Reading a Nanobody Against the Tryptophan Face of bS6

A single tryptophan sits on the open sheet of bS6, a protein of the bacterial small ribosomal subunit, with an acid on one side of it and an arginine on the other. It offers a binder a broad aromatic surface with opposite charges close by. Around it lie valines, leucines and histidines, another acid set among them, and a run of prolines at the edge. The binder here is a nanobody, altered in steps. Each step made one or more substitutions in the parent, meaning the best design so far, and was compared with that parent. Both the structures and the shifts in binding described here came out of a computer model; nobody measured them.

Target, bS6: MRDYELVLLVSPDVGDEGFPATVERVSKFIQDRGGEIKNVDQWGRRRLAYQIRRFNEGFYAVTHFSLEPNEVRSLEGNLDLAEDILRHLVVRHEEVPPPPPRRERAPASAQADAPSGKE
Starting nanobody: EVQLVESGGGLVQPGGSLRLSCTTSTSYFFIYRTGWYRQAPGKQRELVASIRGSHSAYYADSMKGRFTISRDNARNTVFLEMNNLTTEDTAVYYCNARQIDEDLIISHYWGQGTQVTVSS

Predicted starting complex, target first:
Amino acid sequence: MRDYELVLLVSPDVGDEGFPATVERVSKFIQDRGGEIKNVDQWGRRRLAYQIRRFNEGFYAVTHFSLEPNEVRSLEGNLDLAEDILRHLVVRHEEVPPPPPRRERAPASAQADAPSGKE
Amino acid sequence: EVQLVESGGGLVQPGGSLRLSCTTSTSYFFIYRTGWYRQAPGKQRELVASIRGSHSAYYADSMKGRFTISRDNARNTVFLEMNNLTTEDTAVYYCNARQIDEDLIISHYWGQGTQVTVSS
């Protein structure tokens, strides 16, 4: 068992009533694989900086959960097939303080070092 | 770029209280986690508390019971209420925000810090 964060960008076509249902469906999938839901943060509808599959907005949710590491690929595969999920990301849940920012760019996963839409 | 504005630091007597504020400069982006960290002279930066949009909070073990983190999503502001302060709480307090964009890229932003000094 390890702790993870799941970020979901859900299609606006599900509507305000469908968004919680989509989040609950994913939570149930995690639980069916022996996982535990520790927190769900439903941020709701947000505008997108660019169009994704004809949509200019989507619903965001972040779920803190525990799951066996070998089941994470099954979760990601399930999310890849879901038509109502535009994007998803699973990352480790870290309680350790992040390092201070570096003056120089790190080569790895720090992709937002050039903020979009600001100059 | 997300800009963070910290306020509320200052000089306080032992046993006193302070409330720190951290306001983000834009509402377009998704900030799913905001945290307070501190760095005392000669020490490493350490987590004090963090909070999610759901208002779920996490505290470092040594801070439990004295400090409270909360957020006001309408004002894009996160608060740290510090009670029963001691000289050991003297440090620069930094706000950190974790942003996720629509491509689900995670970015970290830090404020410039606010000084908290506890002395008689």
């Amino acid at each position: 068992m390890r702790d993870y964060e799941l970020v979901l960008l859900v299609s606006p076509d599900v509507g305000d009533e469908g968004f919680p249902a989509t989040v609950e469906r994913v939570s149930k999938f995690i639980q069916d694989r022996g996982g535990e839901i520790k927190n769900v943060d439903q941020w709701g509808r947000r505008r997108l900086a660019y169009q994704i599959r004809r949509f200019n907005e989507g619903f965001y949710a972040v779920t803190h959960f525990s799951l066996e590491p070998n089941e994470v690929r099954s979760l990601e595969g399930n999310l890849d097939l879901a038509e109502d999920i535009l994007r998803h990301l699973v990352v480790r849940h870290e309680e350790v303080p992040p390092p201070p920012p570096r003056r120089e760019r790190a080569p790895a996963s720090a992709q937002a070092d050039a903020p979009s839409g600001k100059e | 770029e997300v800009q963070l504005v910290e306020s509320g630091g200052g000089l306080v007597q032992p046993g006193g209280s302070l409330r720190l504020s951290c306001t983000t400069s834009t509402s377009y982006f998704f900030i799913y986690r905001t945290g307070w960290y501190r760095q005392a002279p000669g020490k490493q930066r350490e987590l004090v508390a963090s909070i999610r949009g759901s208002h779920s909070a996490y505290y470092a073990d040594s801070m439990k019971g004295r400090f409270t983190i909360s957020r006001d999503n309408a004002r894009n502001t996160v608060f740290l209420e510090m009670n029963n302060l001691t000289t050991e709480d003297t440090a620069v307090y930094y706000c950190n925000a974790r942003q996720i964009d629509e491509d689900l890229i995670i970015s970290h932003y830090w404020g410039q810090g606010t000084q908290v000094t506890v002395s008689s």

Residues are numbered straight along each chain, not by an antibody scheme. The tryptophan is Trp43, its neighbors are Asp41 and Arg46, and the acid among the greasy residues is Glu5. At the outset, the binder's Arg52 paired with Glu5, its Phe30 lay against Trp43, and its third loop ran along the strand holding Arg87 and Leu89.

The first step put lysine in place of Phe29 and arginine in place of Gly53, both in loops facing the sheet. Phe29 had no steady contact, while Gly53 offered only a backbone hydrogen bond to the target's Asp41. Where these two substitutions were made, the binder's predicted affinity climbed, and the pair became the new parent. The modelled pose shifted, with Arg53 now resting on Trp43, though close to the like charge of Arg46. Lys29 made only slight contact with Ala49. A likely reason is that arginine gave the tryptophan a long side chain to meet where glycine had none.

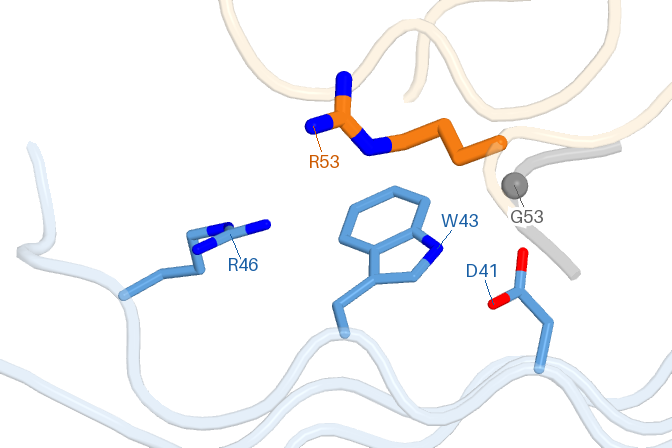
Arginine in place of Gly53, with the old residue in gray, the new one in orange and the target's Asp41, Trp43 and Arg46 in blue. Only one of the repeated predictions is pictured each time, with dashes for its possible hydrogen bonds; the text counts only contacts that most of the models share.

Next came tryptophan in place of Phe30, phenylalanine in place of Arg52 and asparagine in place of Tyr58. Phe30 lay against the target's Trp43, Arg46 and Tyr60; Arg52 formed a salt bridge with Glu5; Tyr58 touched His93 and Glu94 and hydrogen-bonded to Glu94. With all three, the overall complex was predicted to be far more tightly bound, and they were carried forward. Trp30 kept its predecessor's contacts, Phe52 covered Glu5, Val62, His64 and His93, and Asn58 kept only His93. The binder's Arg98 now paired with Glu5, so the acid probably kept a charged partner while Phe52 filled the greasy ground beside it.

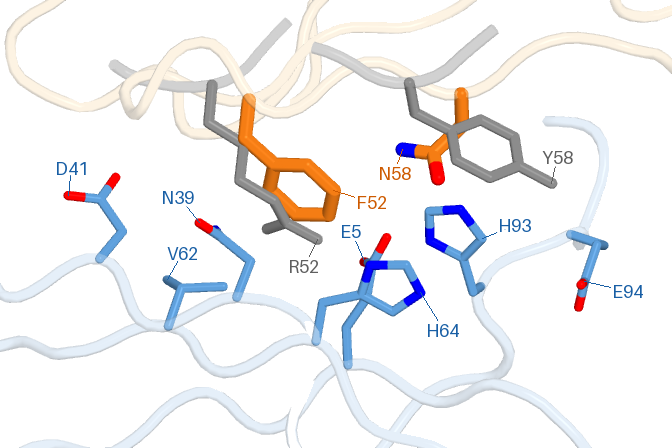
Phenylalanine in place of Arg52 and asparagine in place of Tyr58, near the target's Glu5, Val62, His64 and His93.

The following step made four substitutions: proline in place of Ile31, leucine in place of both Arg33 and Arg98, and tryptophan in place of Glu102. Ile31 only grazed Trp43. Both arginines formed salt bridges with Glu5 and reached backbone atoms, of His93 and Glu95 respectively. Glu102 lay along Leu48, Ala49 and Tyr50, its side chain hydrogen-bonded to the backbone of Ala49. With these changes, the binder was predicted to grip the target far worse, and the parent stayed. The model could not settle on a trustworthy pose, so there are no new contacts to read. Losing both positive partners of Glu5 is a plausible cause, but four changes at once leave it unproven.

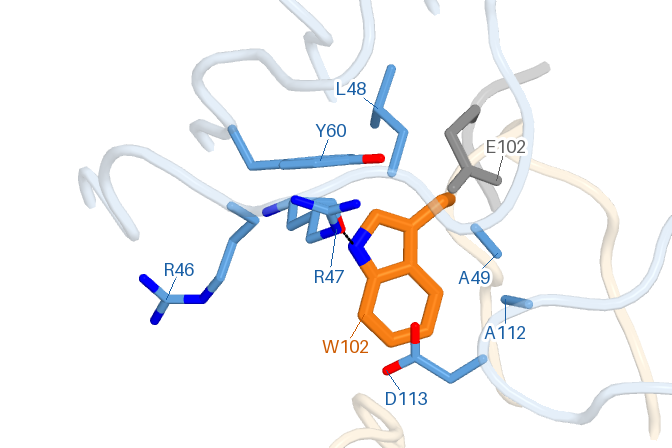
Tryptophan in place of Glu102, beside the target's Leu48, Ala49 and Tyr60.

Then threonine took the place of Asp101, and tyrosine the place of His108, both in the third loop. Asp101 had only grazed Tyr60, while His108 sat against Pro97 and Pro98. Where these were made, the binder's predicted affinity climbed steeply, and both were kept. Thr101 had no steady contact, and Tyr108 held the same two prolines. Arg98 gained hydrogen bonds to the backbone of Arg92 and His93. Tyrosine's larger aromatic ring may suit the prolines better, though the loss of a negative charge at 101 could matter as much.

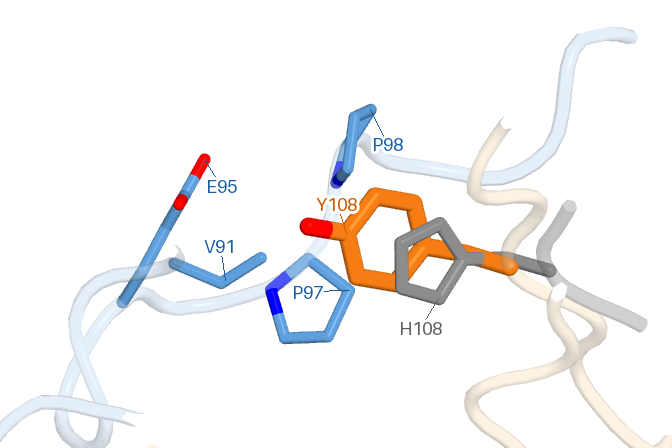
Tyrosine in place of His108, next to the target's Pro97 and Pro98.

The next pair was isoleucine in place of Arg53 and leucine in place of Glu102. In the parent, Arg53 bridged to Asp41 and lay on Trp43, and Glu102 held the backbone of Ala49 while touching Leu48. With both, the overall complex was predicted to be far more loosely bound, so neither was kept. Ile53 touched Asp41 but not Trp43, and Leu102 touched only Ala49. Both new side chains are uncharged and nonpolar, so the salt bridge and the hydrogen bonds at these positions were gone, which probably explains much of the loss.

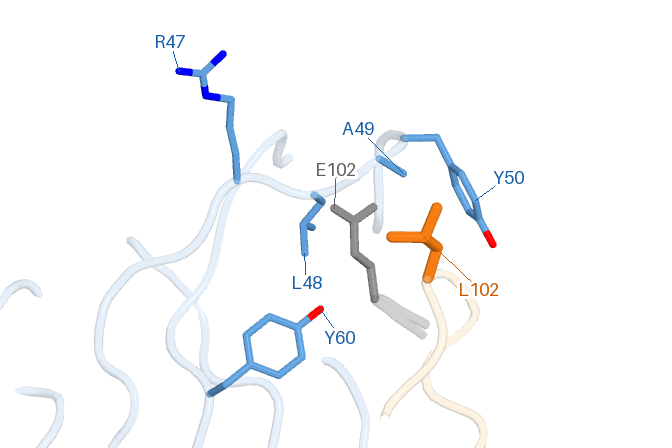
Leucine in place of Glu102, by the target's Leu48, Ala49 and Tyr60.

Four substitutions followed: glycine in place of Ser50, tyrosine in place of Phe52, threonine in place of Asn96 and isoleucine in place of Leu104. Ser50 grazed His93, Phe52 covered Glu5, Val62, His64 and His93, Asn96 touched Pro97, and Leu104 reached from Val7 to Leu9 and across to Tyr60, Arg87, His88 and Leu89. With this set, the binder was predicted to grip the target far worse, and the parent stood. Tyr52 gained hydrogen bonds to Glu5 and His93 but left Val62. Ile104 kept only Leu9, Tyr60 and Arg87. The lost greasy contact seems the likeliest cost, though the model cannot say which change carried it.

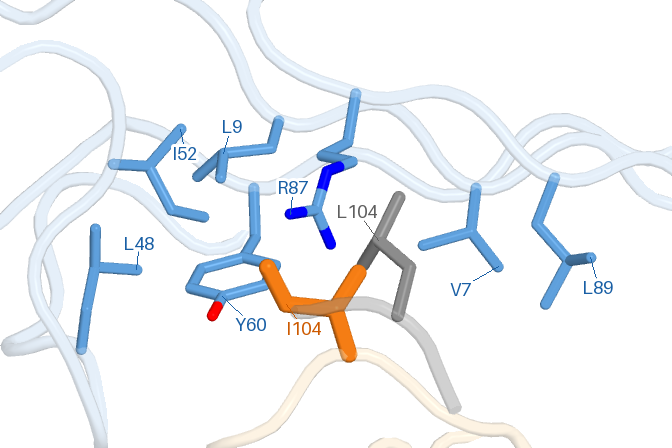
Isoleucine in place of Leu104, among the target's Val7, Leu9, Tyr60 and Arg87.

Another set put isoleucine in place of Gln99, asparagine in place of Asp103 and tryptophan in place of Tyr108. Gln99 had no steady contact, Asp103 touched Ile52, and Tyr108 lay on Pro97 and Pro98. Where these were made, the binder's predicted affinity slipped badly, and none was kept. Trp108 held both prolines and added a hydrogen bond to the backbone of Pro98, while Asn103 made only slight contact with Ile52 and Arg87. The contacts at the changed positions do not explain the drop. Elsewhere, Arg98 lost its salt bridge with Glu5, which may be part of it.

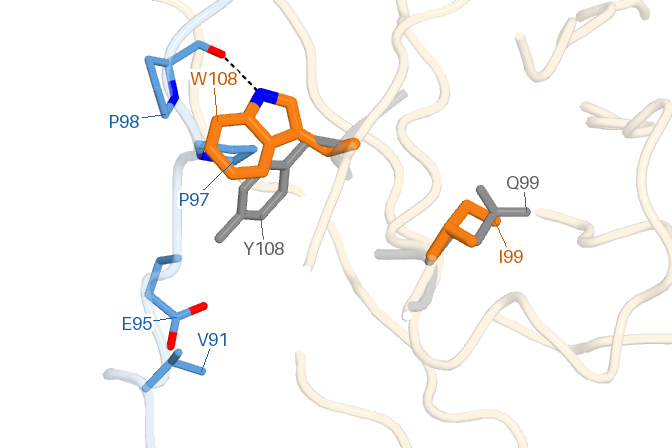
Tryptophan in place of Tyr108 and isoleucine in place of Gln99, near the target's Pro97 and Pro98.

Four third-loop residues changed next: threonine in place of Glu102, asparagine in place of Asp103, aspartate in place of Ile105 and arginine in place of Ile106. Glu102 held Ala49 and Leu48, Asp103 touched Ile52, Ile105 had no steady contact, and Ile106 lay on Leu89 and Val91. With them, the overall complex was predicted to be more tightly bound, and all four became part of the parent. Thr102 kept the hydrogen bond to the backbone of Ala49. Asn103 bonded to Arg87 and, through its own backbone, to Tyr50. Asp105 grazed Leu89, and Arg106 formed a salt bridge with Glu95. That new pairing of opposite charges may have helped most, but the four were never separated.

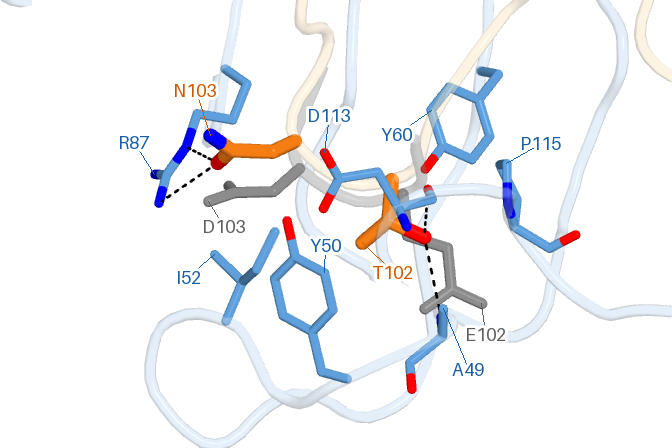
Threonine in place of Glu102 and asparagine in place of Asp103, around the target's Ala49, Tyr50, Ile52 and Arg87.

The next step made leucine of Trp30 and glutamine of Asn58. Trp30 lay across Trp43 and Arg46, and Asn58 against His93. With both, the binder was predicted to grip the target worse, and the parent was left as it was. Leu30 kept Trp43 but lost Arg46, while Gln58 touched His64 as well as His93. The smaller, non-aromatic side chain at 30 probably covered too little.

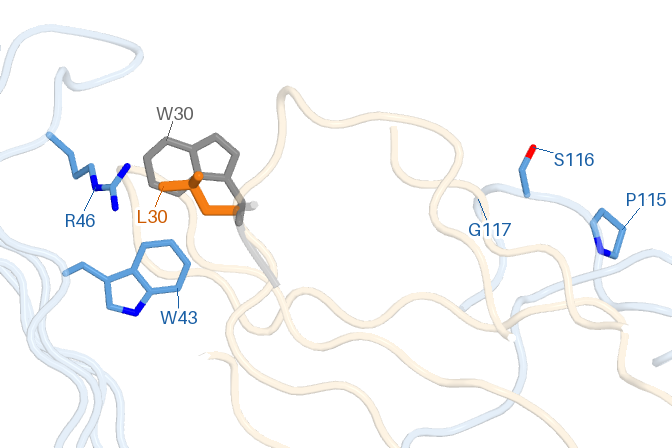
Leucine in place of Trp30, facing the target's Trp43 and Arg46.

Isoleucine then replaced Asn103, and arginine replaced Tyr108. Asn103 bonded to Arg87 and Tyr50; Tyr108 lay on Pro97 and Pro98, its side chain hydrogen-bonded to the backbone of Pro98. Where these were made, the binder's predicted affinity slipped, and neither was carried forward. The pose shifted: Ile103 settled among Val7, Arg87, His88 and Leu89, while Arg108 only skimmed the prolines. Losing the aromatic ring beside them is one plausible reason.

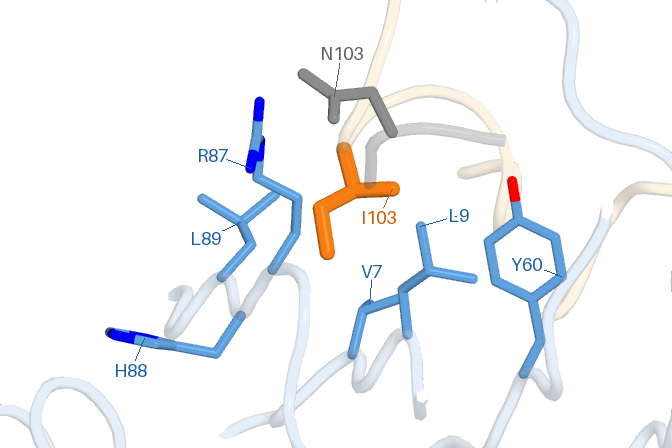
Isoleucine in place of Asn103, near the target's Val7, Arg87, His88 and Leu89, with the old binder laid onto the new pose.

Another step put leucine in place of Lys29, serine in place of Phe52 and glutamine in place of Leu104. Lys29 grazed Trp43, Phe52 covered Glu5, Val62 and the two histidines, and Leu104 filled the space around Val7, Leu8, Leu9 and Tyr60. With these, the overall complex was predicted to be far more loosely bound, and the parent remained. The model again gave no pose worth trusting. Two large greasy side chains had become polar ones, which probably suits this part of the sheet poorly.

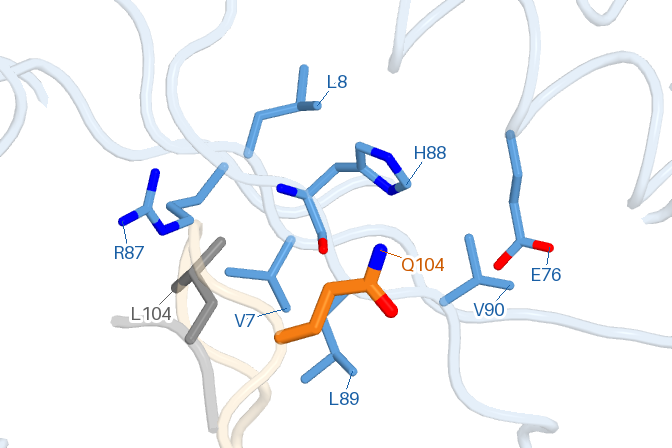
Glutamine in place of Leu104, by the target's Val7, Leu8, Arg87 and His88, with the variant laid onto the earlier design's pose.

Valine came next in place of both Ile31 and Ile100, with isoleucine in place of Ser56. Ile31 grazed Trp43, Ser56 sat against Asn39, and Ile100 touched Val7, Trp43 and Tyr60. With the three, the binder was predicted to grip the target worse, and none was kept. Both valines kept their predecessors' contacts, and Ile56 only skimmed Asn39. Those contacts explain little, although Arg33 lost its hydrogen bond to the side chain of His93.

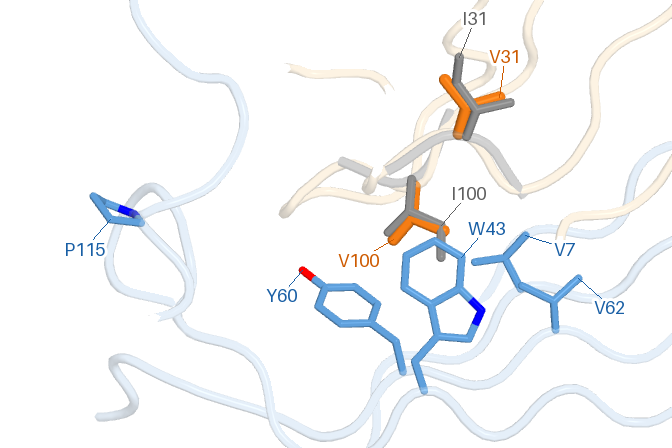
Valine in place of Ile100 and of Ile31, near the target's Val7, Trp43 and Tyr60.

The next pair was asparagine in place of Tyr32 and isoleucine in place of Thr102. Tyr32 hydrogen-bonded to Glu5 and lay against Val7, Trp43 and Val62; Thr102 held the backbone of Ala49 and touched Leu48, Tyr50 and Ile52. Where these were made, the binder's predicted affinity slipped badly, and the parent stayed. Asn32 kept the bond to Glu5 but, of the greasy residues, only Trp43. Ile102 kept Ala49 and Tyr50 without hydrogen bonds. Asparagine is probably too small to do tyrosine's work.

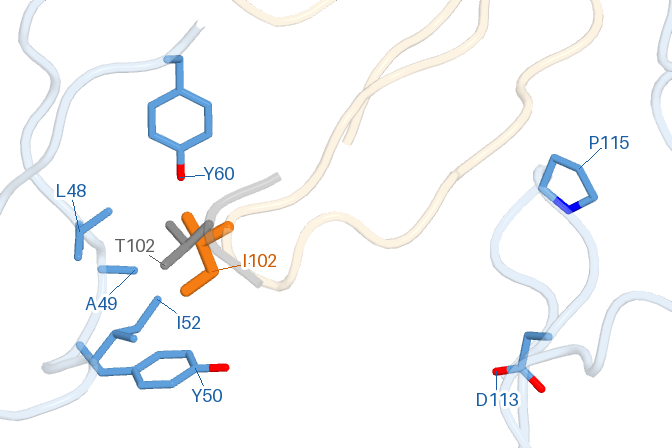
Isoleucine in place of Thr102, beside the target's Leu48, Ala49, Tyr50 and Ile52.

Phenylalanine was then tried in place of Tyr32, together with valine in place of Ile100. Their parent contacts were those already described. With both, the overall complex was predicted to be more loosely bound, and neither was kept. Phe32 held every surface Tyr32 had, missing only the hydrogen bond to Glu5, while Val100 let go of Val7. The missing hydroxyl is a likely contributor, as is the smaller side chain at 100.

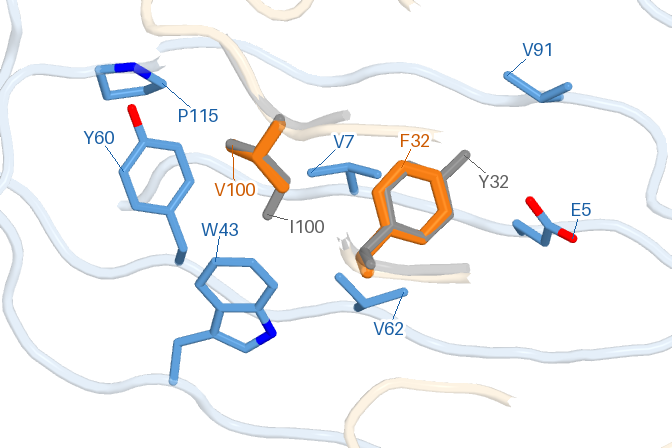
Phenylalanine in place of Tyr32 and valine in place of Ile100, around the target's Glu5, Val7, Trp43 and Val62.

Three more substitutions put histidine in place of Arg53, isoleucine in place of Leu104 and isoleucine in place of Tyr108. Arg53 bridged to Asp41 and lay on Trp43, Leu104 filled its greasy pocket, and Tyr108 held the prolines. With them, the binder was predicted to grip the target far worse, and all three were dropped. His53 still bonded to Asp41 and touched Trp43, but in the shifted pose Ile104 met only Leu89 and Ile108 met nothing steadily. The contacts lost at 104 and 108 probably account for much of this.

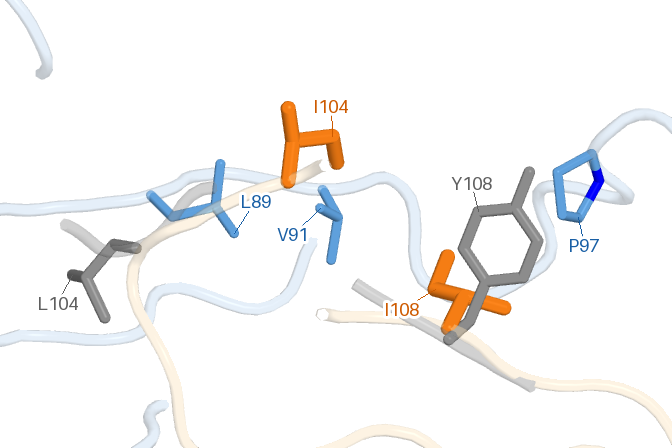
Isoleucine in place of Leu104 and of Tyr108, near the target's Leu89, Val91 and Pro97, with the old binder laid onto the new pose.

One further step put lysine in place of Arg33 and aspartate in place of Thr101. Arg33 bridged to Glu5 and hydrogen-bonded to both the backbone and the side chain of His93; Thr101 grazed Tyr60. Where these were made, the binder's predicted affinity slipped badly, and the parent was unchanged. Lys33 kept the salt bridge and the backbone bond but lost the one to the side chain of His93. Asp101 grazed Tyr60 just as threonine had. Lysine has fewer groups for hydrogen bonding than arginine, which may explain part of the loss.

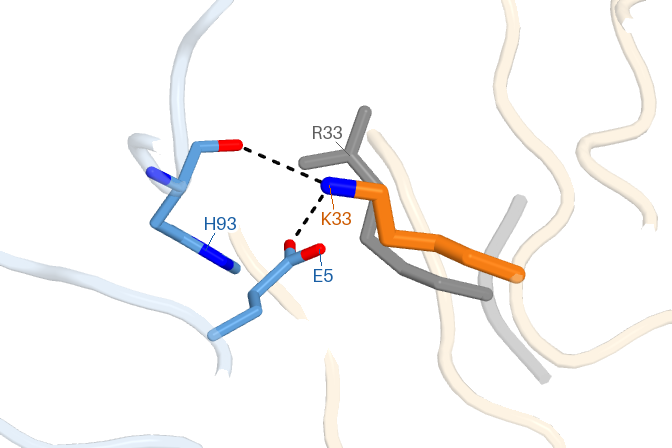
Lysine in place of Arg33, facing the target's Glu5 and His93.

The best design overall was therefore the parent set when Thr102, Asn103, Asp105 and Arg106 came in together. It was predicted to bind far better than the starting nanobody.

Best design: EVQLVESGGGLVQPGGSLRLSCTTSTSYKWIYRTGWYRQAPGKQRELVASIFRSHSANYADSMKGRFTISRDNARNTVFLEMNNLTTEDTAVYYCNARQITTNLDRSYYWGQGTQVTVSS

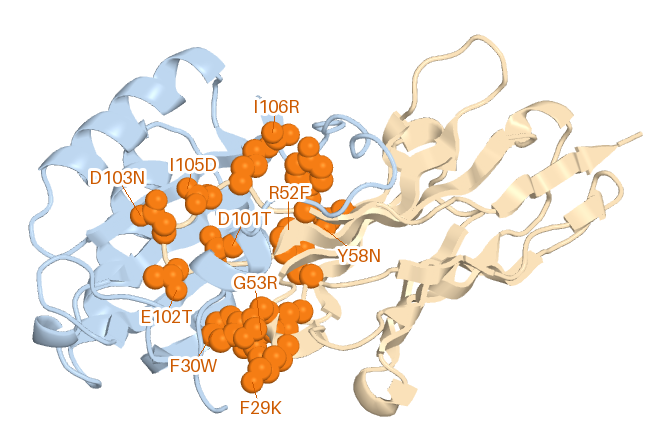
The whole complex, with bS6 in pale blue, the nanobody in pale orange and the side chains that differ from the start as orange spheres.

What does this face of bS6 want from a binder? Substitutions always came in groups, so no position was tested alone, and these are leanings of the predictions. They favor arginines at 33 and 98 for Glu5, with Tyr32 adding both an aromatic ring and a hydrogen bond. They favor a large aromatic at 30 and arginine at 53, over Trp43 and its charged neighbors. Phenylalanine at 52 and leucine at 104 suit the greasy ground, and every set that replaced either fared far worse. Isoleucine at 100 looks preferable to valine, which appeared in two losing sets.

At 102, the predictions favor a small polar side chain that can hold the backbone of Ala49; tryptophan, leucine and isoleucine all came in losing sets. Asparagine at 103 appeared in both a losing and a winning set, so its worth is less certain. Arginine at 106 offers Glu95 an opposite charge, and tyrosine at 108 suits the prolines better than the alternatives tried. What to avoid, on this evidence, is greasy side chains where hydrogen bonds or salt bridges are being made, polar ones in the greasy pocket, and trimmed side chains where the sheet needs covering.